# Redesigning a minibinder for molybdenum cofactor cytidylyltransferase

On the surface of molybdenum cofactor cytidylyltransferase from Clostridiaceae, a short helix runs into a loop, with strands and another loop nearby. The patch mixes charged arginine, lysine and glutamate side chains with greasy methionine and isoleucine. A 63-residue minibinder covers it using its second and third helices and the loop between them.

Target sequence: MISGIILAAGKGSRMGNDKLALPLEGKPILEHVIMSAKQSKLDEIILVWGRYRSSKELAEKYGIYACENKGFEMGMSTSIISGLGCISPQSEGVMFLLGDMPFVKALHINGLIETYEKNPKGIVMPMCDGKRGNPVLFSKIFYEELKQLKGDIGARGLITKHMEQVTSVTFYEDSTLRDIDTQEEYGKYRRGI

Starting binder: MSKKEKFKELYKKKAEENGVSDEAKEEFKKLFDKVIRYDEGGGEVSEDEFKDAVDAFIERKRQ

Predicted structure:
């Protein structure tokens, strides 16, 4: 069983508002992530929300469990920990999907899962043009270390710490690198540039 | 001193302190190259994070 955790509990953004609710090609940014996850090989999908109830409501529209992170102001690590508390105890691996990366599709998710299945005790991450991307898949052997994360850096240190167990999947287009984090980025991607 | 040189010195010190075998030293070269590529690819590896990677490697070789 491989679980997907959609992280949608960001405390503040450089965009200043509920950026995940902003329309992109006629749908909220977050909805693209939910649809791609639902179309993928993930066995379980949950969404972690915090500040904006619109994220909760959207998850419920798609029948996805909306896991509340009441500590969202304390950093990204609290969302990871909250999500881990909401997945099935039968989960053997977890993929963290960022709610602000609407260009990640089922194709990317499935490629990471299929690579993981060949070596299900490691970490799988995407690479494009030499740059690390998202989402990242962790074996359950890392769950206790993931629960000990602190601050805003997410799982970055864990990837470095366990680099010997990391497998990279190369993608030849930049969907796994593109988040929407500023008004400028949103304007660009809304126009298709 | 470059970040890469600092990382090499940190590994050499920890390997000496922990009696790392010659076979393990060769395996570390592959790990070191992976960490450097990850850092150059936007991983932003800190010195503390590299120390954690070395400690995890050494601990695994003791088992």
């Amino acid at each position: 069983m491989i679980s997907g955790i959609i992280l949608a509990a960001g405390k503040g953004s450089r965009m200043g508002n509920d950026k995940l609710a902003l329309p992109l090609e006629g749908k909220p940014i977050l909805e693209h992530v939910i649809m791609s996850a639902k179309q993928s090989k993930l066995d379980e999908i949950i969404l972690v929300w915090g500040r904006y109830r619109s994220s909760k409501e959207l998850a419920e529209k798609y029948g996805i469990y909306a896991c509340e992170n009441k500590g969202f102001e304390m950093g990204m690590s609290t969302s990871i920990i909250s999500g881990l508390g909401c997945i099935s105890p039968q989960s053997e691996g977890v993929m963290f999907l960022l709610g602000d990366m609407p260009f990640v599709k089922a194709l990317h998710i499935n490629g990471l899962i299929e690579t993981y299945e060949k070596n299900p005790k490691g970490i799988v991450m995407p690479m494009c043009d030499g740059k690390r991307g998202n989402p990242v898949l962790f074996s359950k052997i890392f769950y206790e270390e993931l629960k000990q994360l602190k601050g805003d850096i997410g799982a970055r240190g864990l990837i470095t710490k366990h680099m010997e167990q990391v497998t990279s999947v190369t993608f030849y287009e930049d969907s796994t690198l593109r988040d929407i984090d500023t008004q400028e980025e949103y304007g660009k991607y809304r126009r298709g540039i | 001193m470059s970040k890469k040189e600092k990382f090499k010195e940190l590994y050499k010190k920890k390997a000496e302190e922990n009696g790392v075998s010659d076979e393990a030293k060769e395996e570390f070269k592959k790990l070191f190259d992976k960490v450097i590529r990850y850092d150059e690819g936007g991983g932003e590896v800190s010195e503390d994070e590299f120390k954690d990677a070395v400690d995890a490697f050494i601990e695994r070789k003791r088992q």

Every structure and outcome here is computed rather than measured, so treat the effects on binding as a model's plausible guesses. Each round changes the parent, meaning the best binder so far, and is judged against it.

## Round 1: E49N

Replacing glutamate with asparagine in helix 3, E49N, improves predicted binding. The new side chain still rests against target G157 and T160 but gives up a salt bridge to target R156. In the binder's loop, G42 gains a backbone hydrogen bond to target R132, while E44 loses one to R156. That rearrangement may outweigh the lost charge pair. E49N is carried forward.

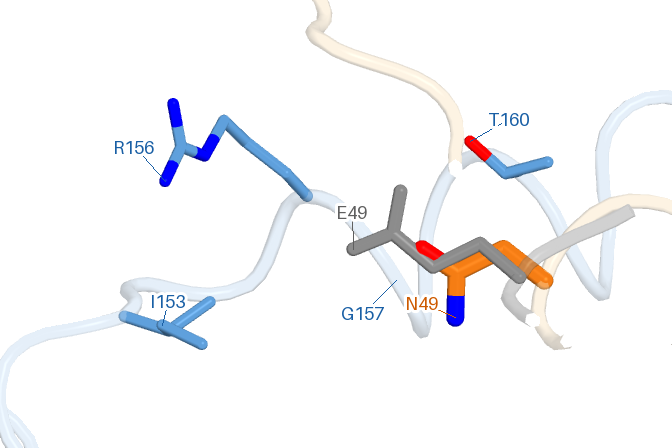
E49N, with the old side chain in gray, the new one in orange, and target I153, R156, G157 and T160 in blue. The close-ups each come from a single predicted structure, whose polar contacts are dashed; the text counts only contacts that most of the models share.

## Round 2: D52A and A56T

With D52A and A56T together in helix 3, computed binding goes up. Alanine keeps the aspartate's contact with target K161. Position 56, which only grazed K161, now brushes target H162 too. These small differences explain little, and neither change can be credited alone. Both join the parent.

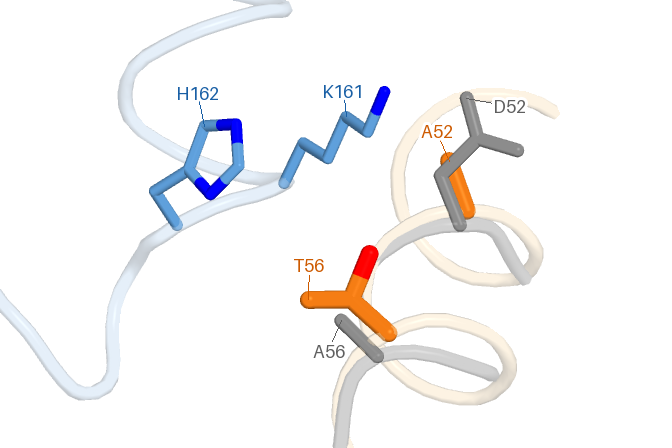
D52A and A56T beside target K161 and H162.

## Round 3: G42F and N49D

Pairing G42F in the loop with N49D in helix 3 greatly reduces predicted binding, and the binder can no longer be placed reliably. In the parent, the G42 backbone bonds to target R132, and N49 lies against target G157 and T160. Losing glycine's flexibility, restoring a negative charge at 49, or both could be responsible.

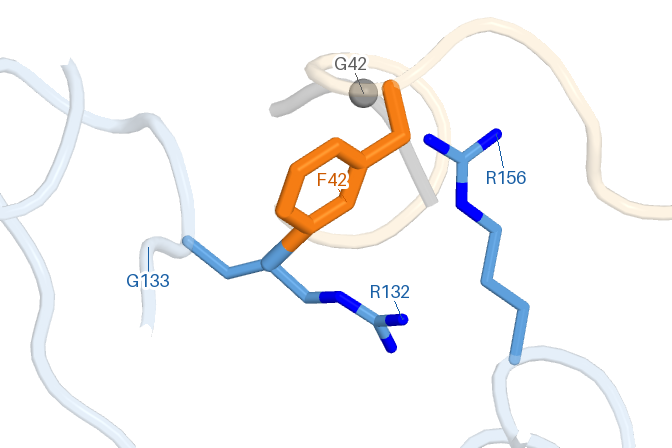
G42F near target R132, G133 and R156.

## Round 4: F28L

Computed binding goes down with F28L in helix 2. Neither residue makes a lasting target contact, but binder E27 now sits near the like-charged target E164. Perhaps the larger phenylalanine helps position the helix from within the binder.

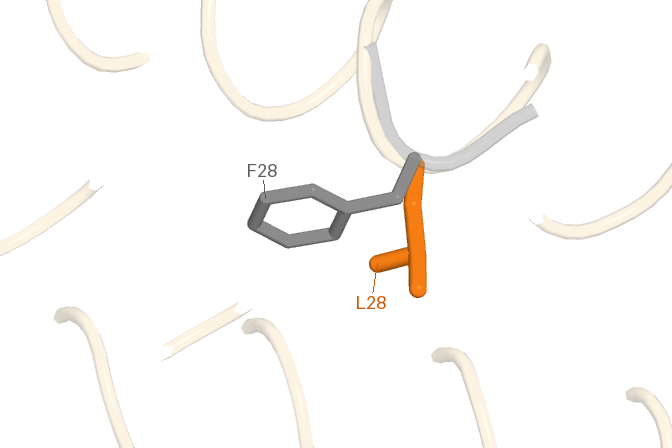
F28L, with no target residue close enough to draw.

## Round 5: V35S and Y38W

The helix 2 changes V35S and Y38W sharply reduce predicted binding, leaving no trustworthy model of the complex. The parent's V35 touches target M163, while Y38 nestles among target M125, R132, I159 and M163. A polar serine and a bulkier ring could each disturb this largely hydrophobic cluster; this round cannot separate them.

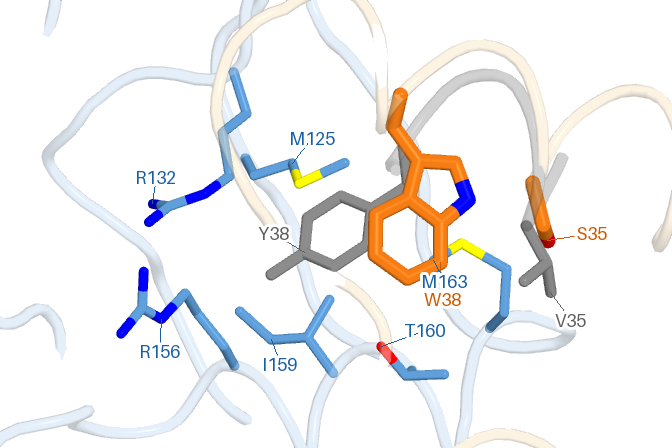
V35S and Y38W laid onto the parent's pose, near target M125, R132, I159 and M163.

## Round 6: K61R

K61R, near the end of helix 3, improves predicted binding. The lysine has no consistent partner on the target, whereas arginine forms a salt bridge with target E164. Its longer reach and broad charged tip probably make the pairing easier. The parent now includes K61R.

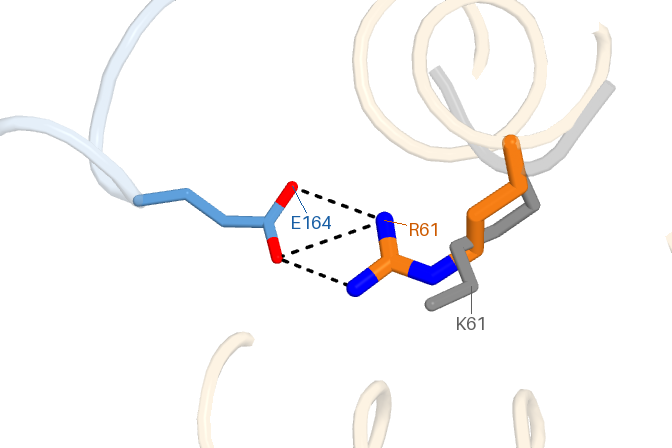
K61R beside target E164.

## Round 7: K34G

Predicted binding is reduced by K34G in helix 2. The lysine hydrogen-bonds to the backbone of target M163 and V166 and leans on M163. Glycine keeps only a faint touch with M163, and a new contact between binder V35 and target T160 apparently fails to compensate. Glycine may also loosen the helix.

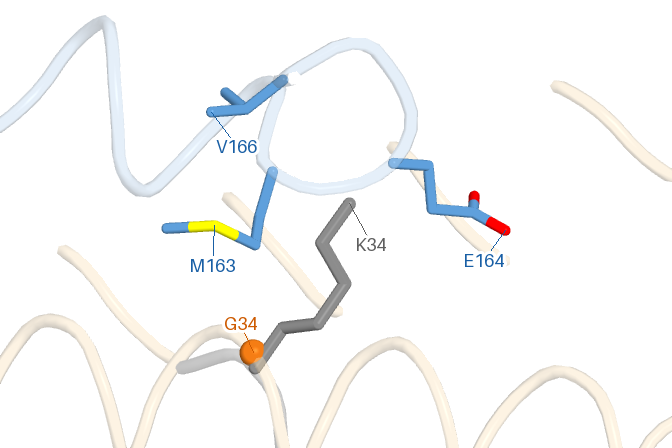
K34G with target M163, E164 and V166.

## Round 8: V45W

Computed binding falls steeply with V45W in the loop. Valine sits against target T160, but tryptophan finds no stable contact with the target. The large ring probably cannot fit where the compact valine does.

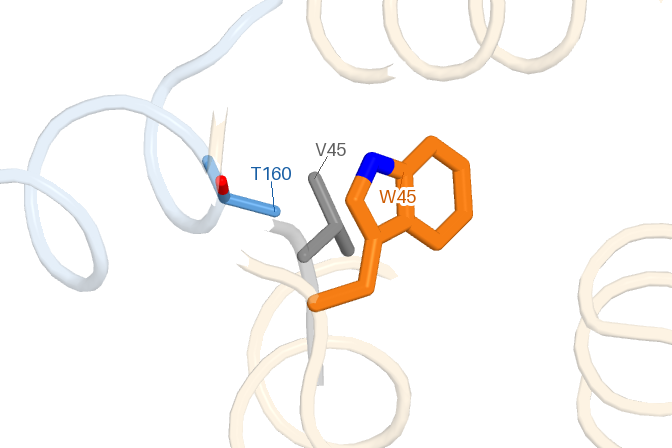
V45W near target T160.

## Round 9: E44F

E44F, one step back along the loop, reduces predicted binding. In the current parent, E44 forms a salt bridge with target R156. Phenylalanine lies against the same arginine, but that contact seems a poor trade for an opposite charge.

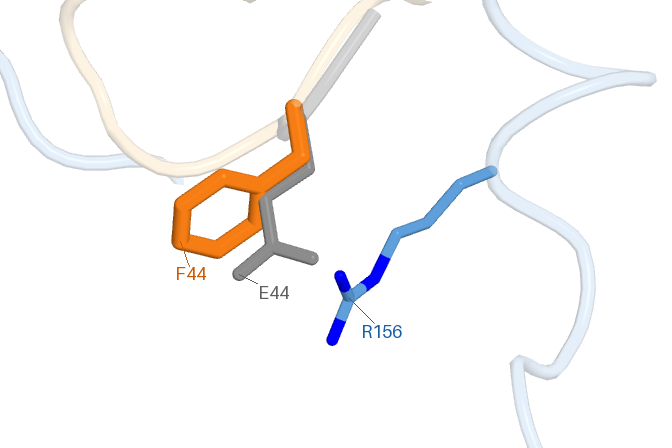
E44F beside target R156.

## Round 10: A53M and R61N

Combining A53M and R61N in helix 3 sends computed binding far down. Methionine keeps alanine's contacts with target T160 and K161 and adds M163, while binder K34 gains packing against target V166. However, asparagine only skims target E164, so the salt bridge disappears, and binder F57 loses E164 as well. The weakened hold on E164 is a plausible cause, though either change could contribute.

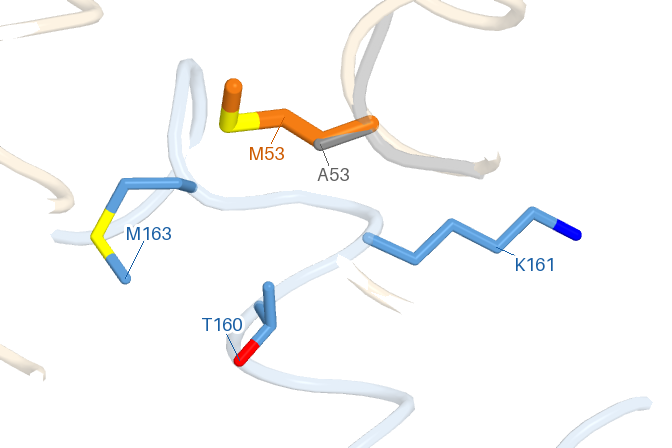
A53M among target T160, K161 and M163.

## Round 11: R60Y

Predicted binding is greatly reduced by R60Y in helix 3. The parent's arginine lies along target Q165; with tyrosine, the binder's placement becomes uncertain. A rigid ring may suit this polar edge less well than a flexible, charged chain.

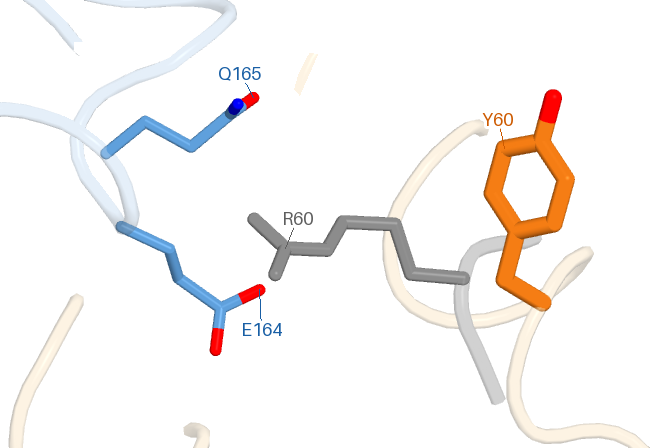
R60Y overlaid on the parent's pose, beside target E164 and Q165.

## Round 12: Y38E

Y38E in helix 2 brings a large drop in computed binding, and no dependable bound arrangement emerges. Glutamate might seem a good partner for target R132, but it probably cannot replace the ring's packing against target M125, I159 and M163. Burying a charge among such residues is usually costly.

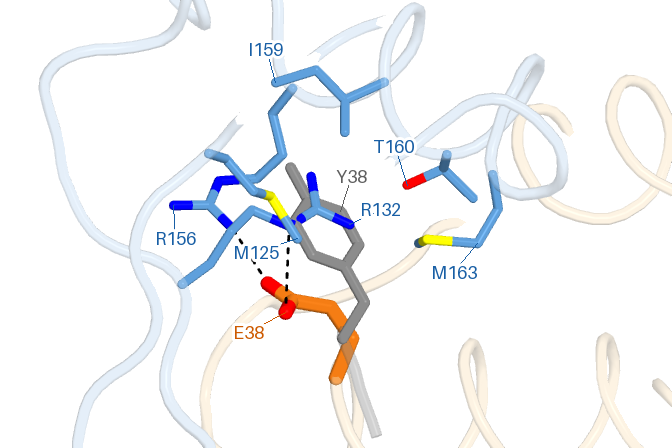
Y38E with target M125, R132, I159 and M163.

## Round 13: Y38I and R60A

Together, Y38I and R60A strongly reduce predicted binding, leaving the binder's position unresolved. Isoleucine is hydrophobic but lacks tyrosine's reach into the cluster around target I159, and alanine removes most of the side chain that meets target Q165. Either loss could matter.

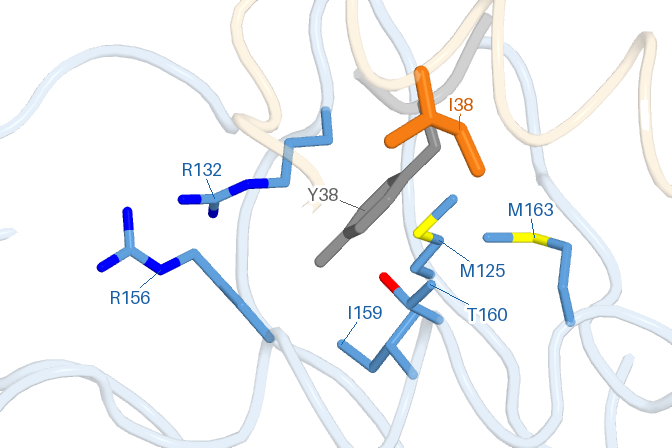
Y38I laid onto the parent's pose, among target M125, R132, I159 and M163.

## Round 14: N49H

With N49H in helix 3, predicted binding is essentially unchanged. Histidine meets target G157 and T160 just as asparagine does, suggesting room for more than one polar, largely neutral side chain. The parent keeps N49.

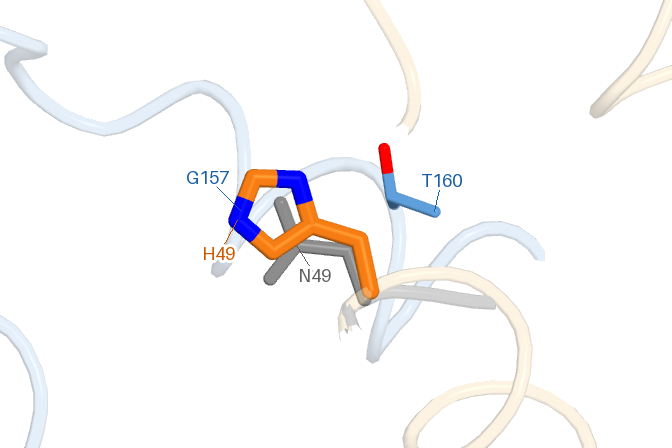
N49H beside target G157 and T160.

## Round 15: F57L

F57L in helix 3 lowers computed binding. Leucine still touches target E164, and binder R60 now does too, but binder R61 loses its salt bridge there and A53 loses contact with target T160. The phenylalanine ring may help keep this helix aligned.

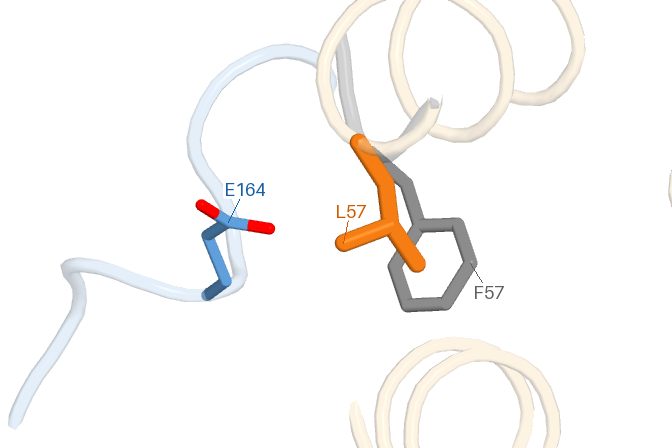
F57L next to target E164.

## Round 16: T56W

Predicted binding drops sharply with T56W in helix 3. Threonine only brushes target K161 and H162, and the tryptophan variant has no reliable docked structure. Since alanine and threonine are both accommodated here, crowding is a reasonable guess.

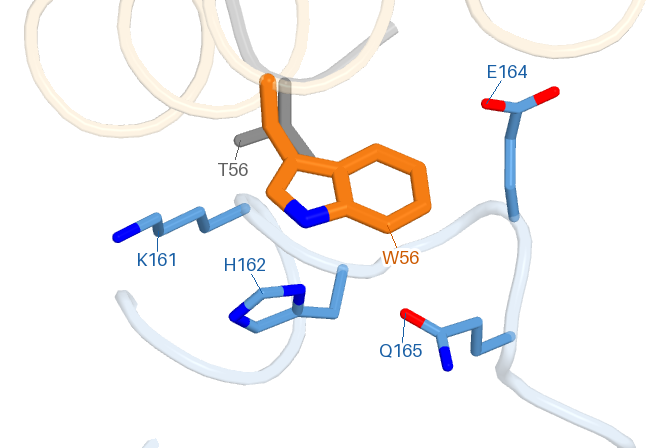
T56W superimposed on the parent's pose, with target K161, H162, E164 and Q165.

## Round 17: Y38W

On its own, Y38W greatly reduces predicted binding. Tryptophan retains tyrosine's contacts with target M125, R132, I159 and M163, and even adds packing against R156 and a hydrogen bond to T160. The contacts do not explain the result. It does show that Y38W can cause a large predicted loss without V35S, its partner in round 5.

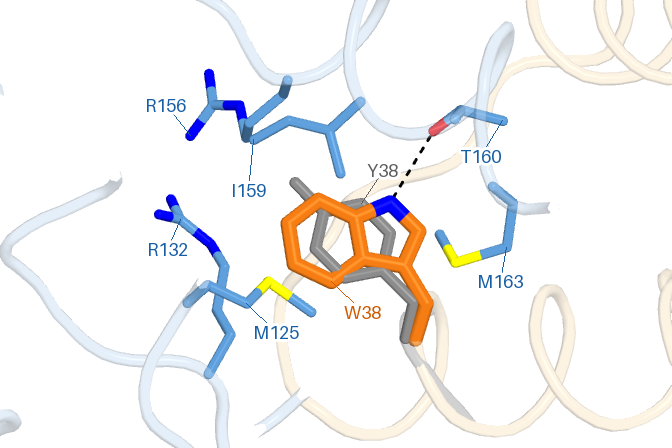
Y38W among target M125, R132, R156, I159, T160 and M163.

## Round 18: G41Q

Computed binding goes down steeply with G41Q at the end of helix 2. The backbone hydrogen bond with target R132 survives, and glutamine adds contacts with target M127, G130 and K131, so the contacts reveal no obvious fault. Glycine may permit a helix-ending backbone shape that strains other residues.

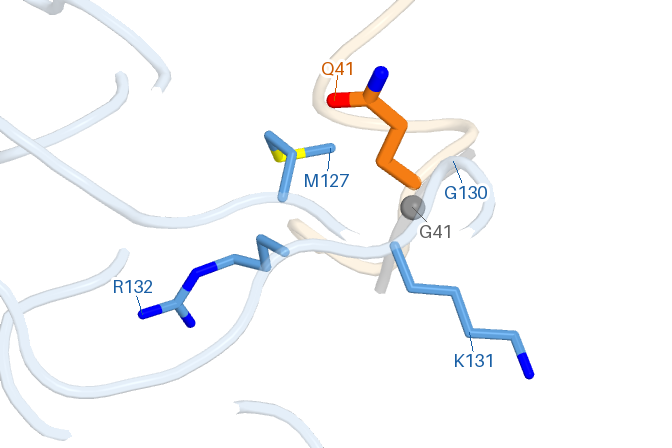
G41Q near target M127, G130, K131 and R132.

## The resulting design

The best design is the parent established in round 6, carrying E49N, D52A, A56T and K61R. Its predicted binding is greatly improved over the start, and its interface is modelled with confidence.

Final binder: MSKKEKFKELYKKKAEENGVSDEAKEEFKKLFDKVIRYDEGGGEVSEDNFKAAVDTFIERRRQ

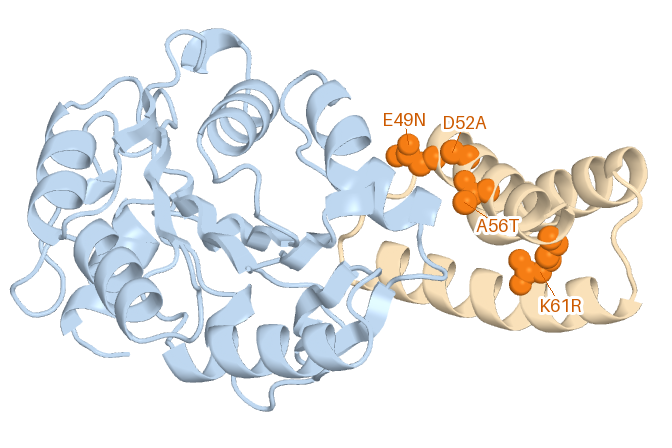
The final complex, with the target in pale blue, the binder in pale orange, and side chains that differ from the start as orange spheres.

## What this target wants from a binder

On binder helix 2, the predictions favor tyrosine at 38, set among target M125, R132, I159 and M163. Tryptophan and glutamate both fare badly there, as does isoleucine when paired with R60A. Nearby, the binder's hydrophobic L31 and V35 cover target M163, and lysine at 34 reaches the target backbone. Phenylalanine is preferred over leucine at 28, despite making no steady target contact.

Around the binder's loop, they favor glycine at 41, and possibly 42, where the backbone bonds to target R132. Glutamate at 44 pairs with target R156, and a compact valine at 45 suits target T160.

On helix 3, they favor asparagine or histidine at 49 and small residues at 52, 53 and 56 facing target T160 and K161, though the evidence for 52 and 53 comes only from paired changes. Phenylalanine at 57 and arginine at 61 engage target E164, while arginine at 60 meets target Q165.

The predictions argue against giving up the salt bridges from binder positions 44 and 61, and against large aromatic rings at 45, 56 or 60. Extra contacts alone are a poor guide on this surface: Y38W and G41Q each touch more of the target, yet both greatly reduce predicted binding.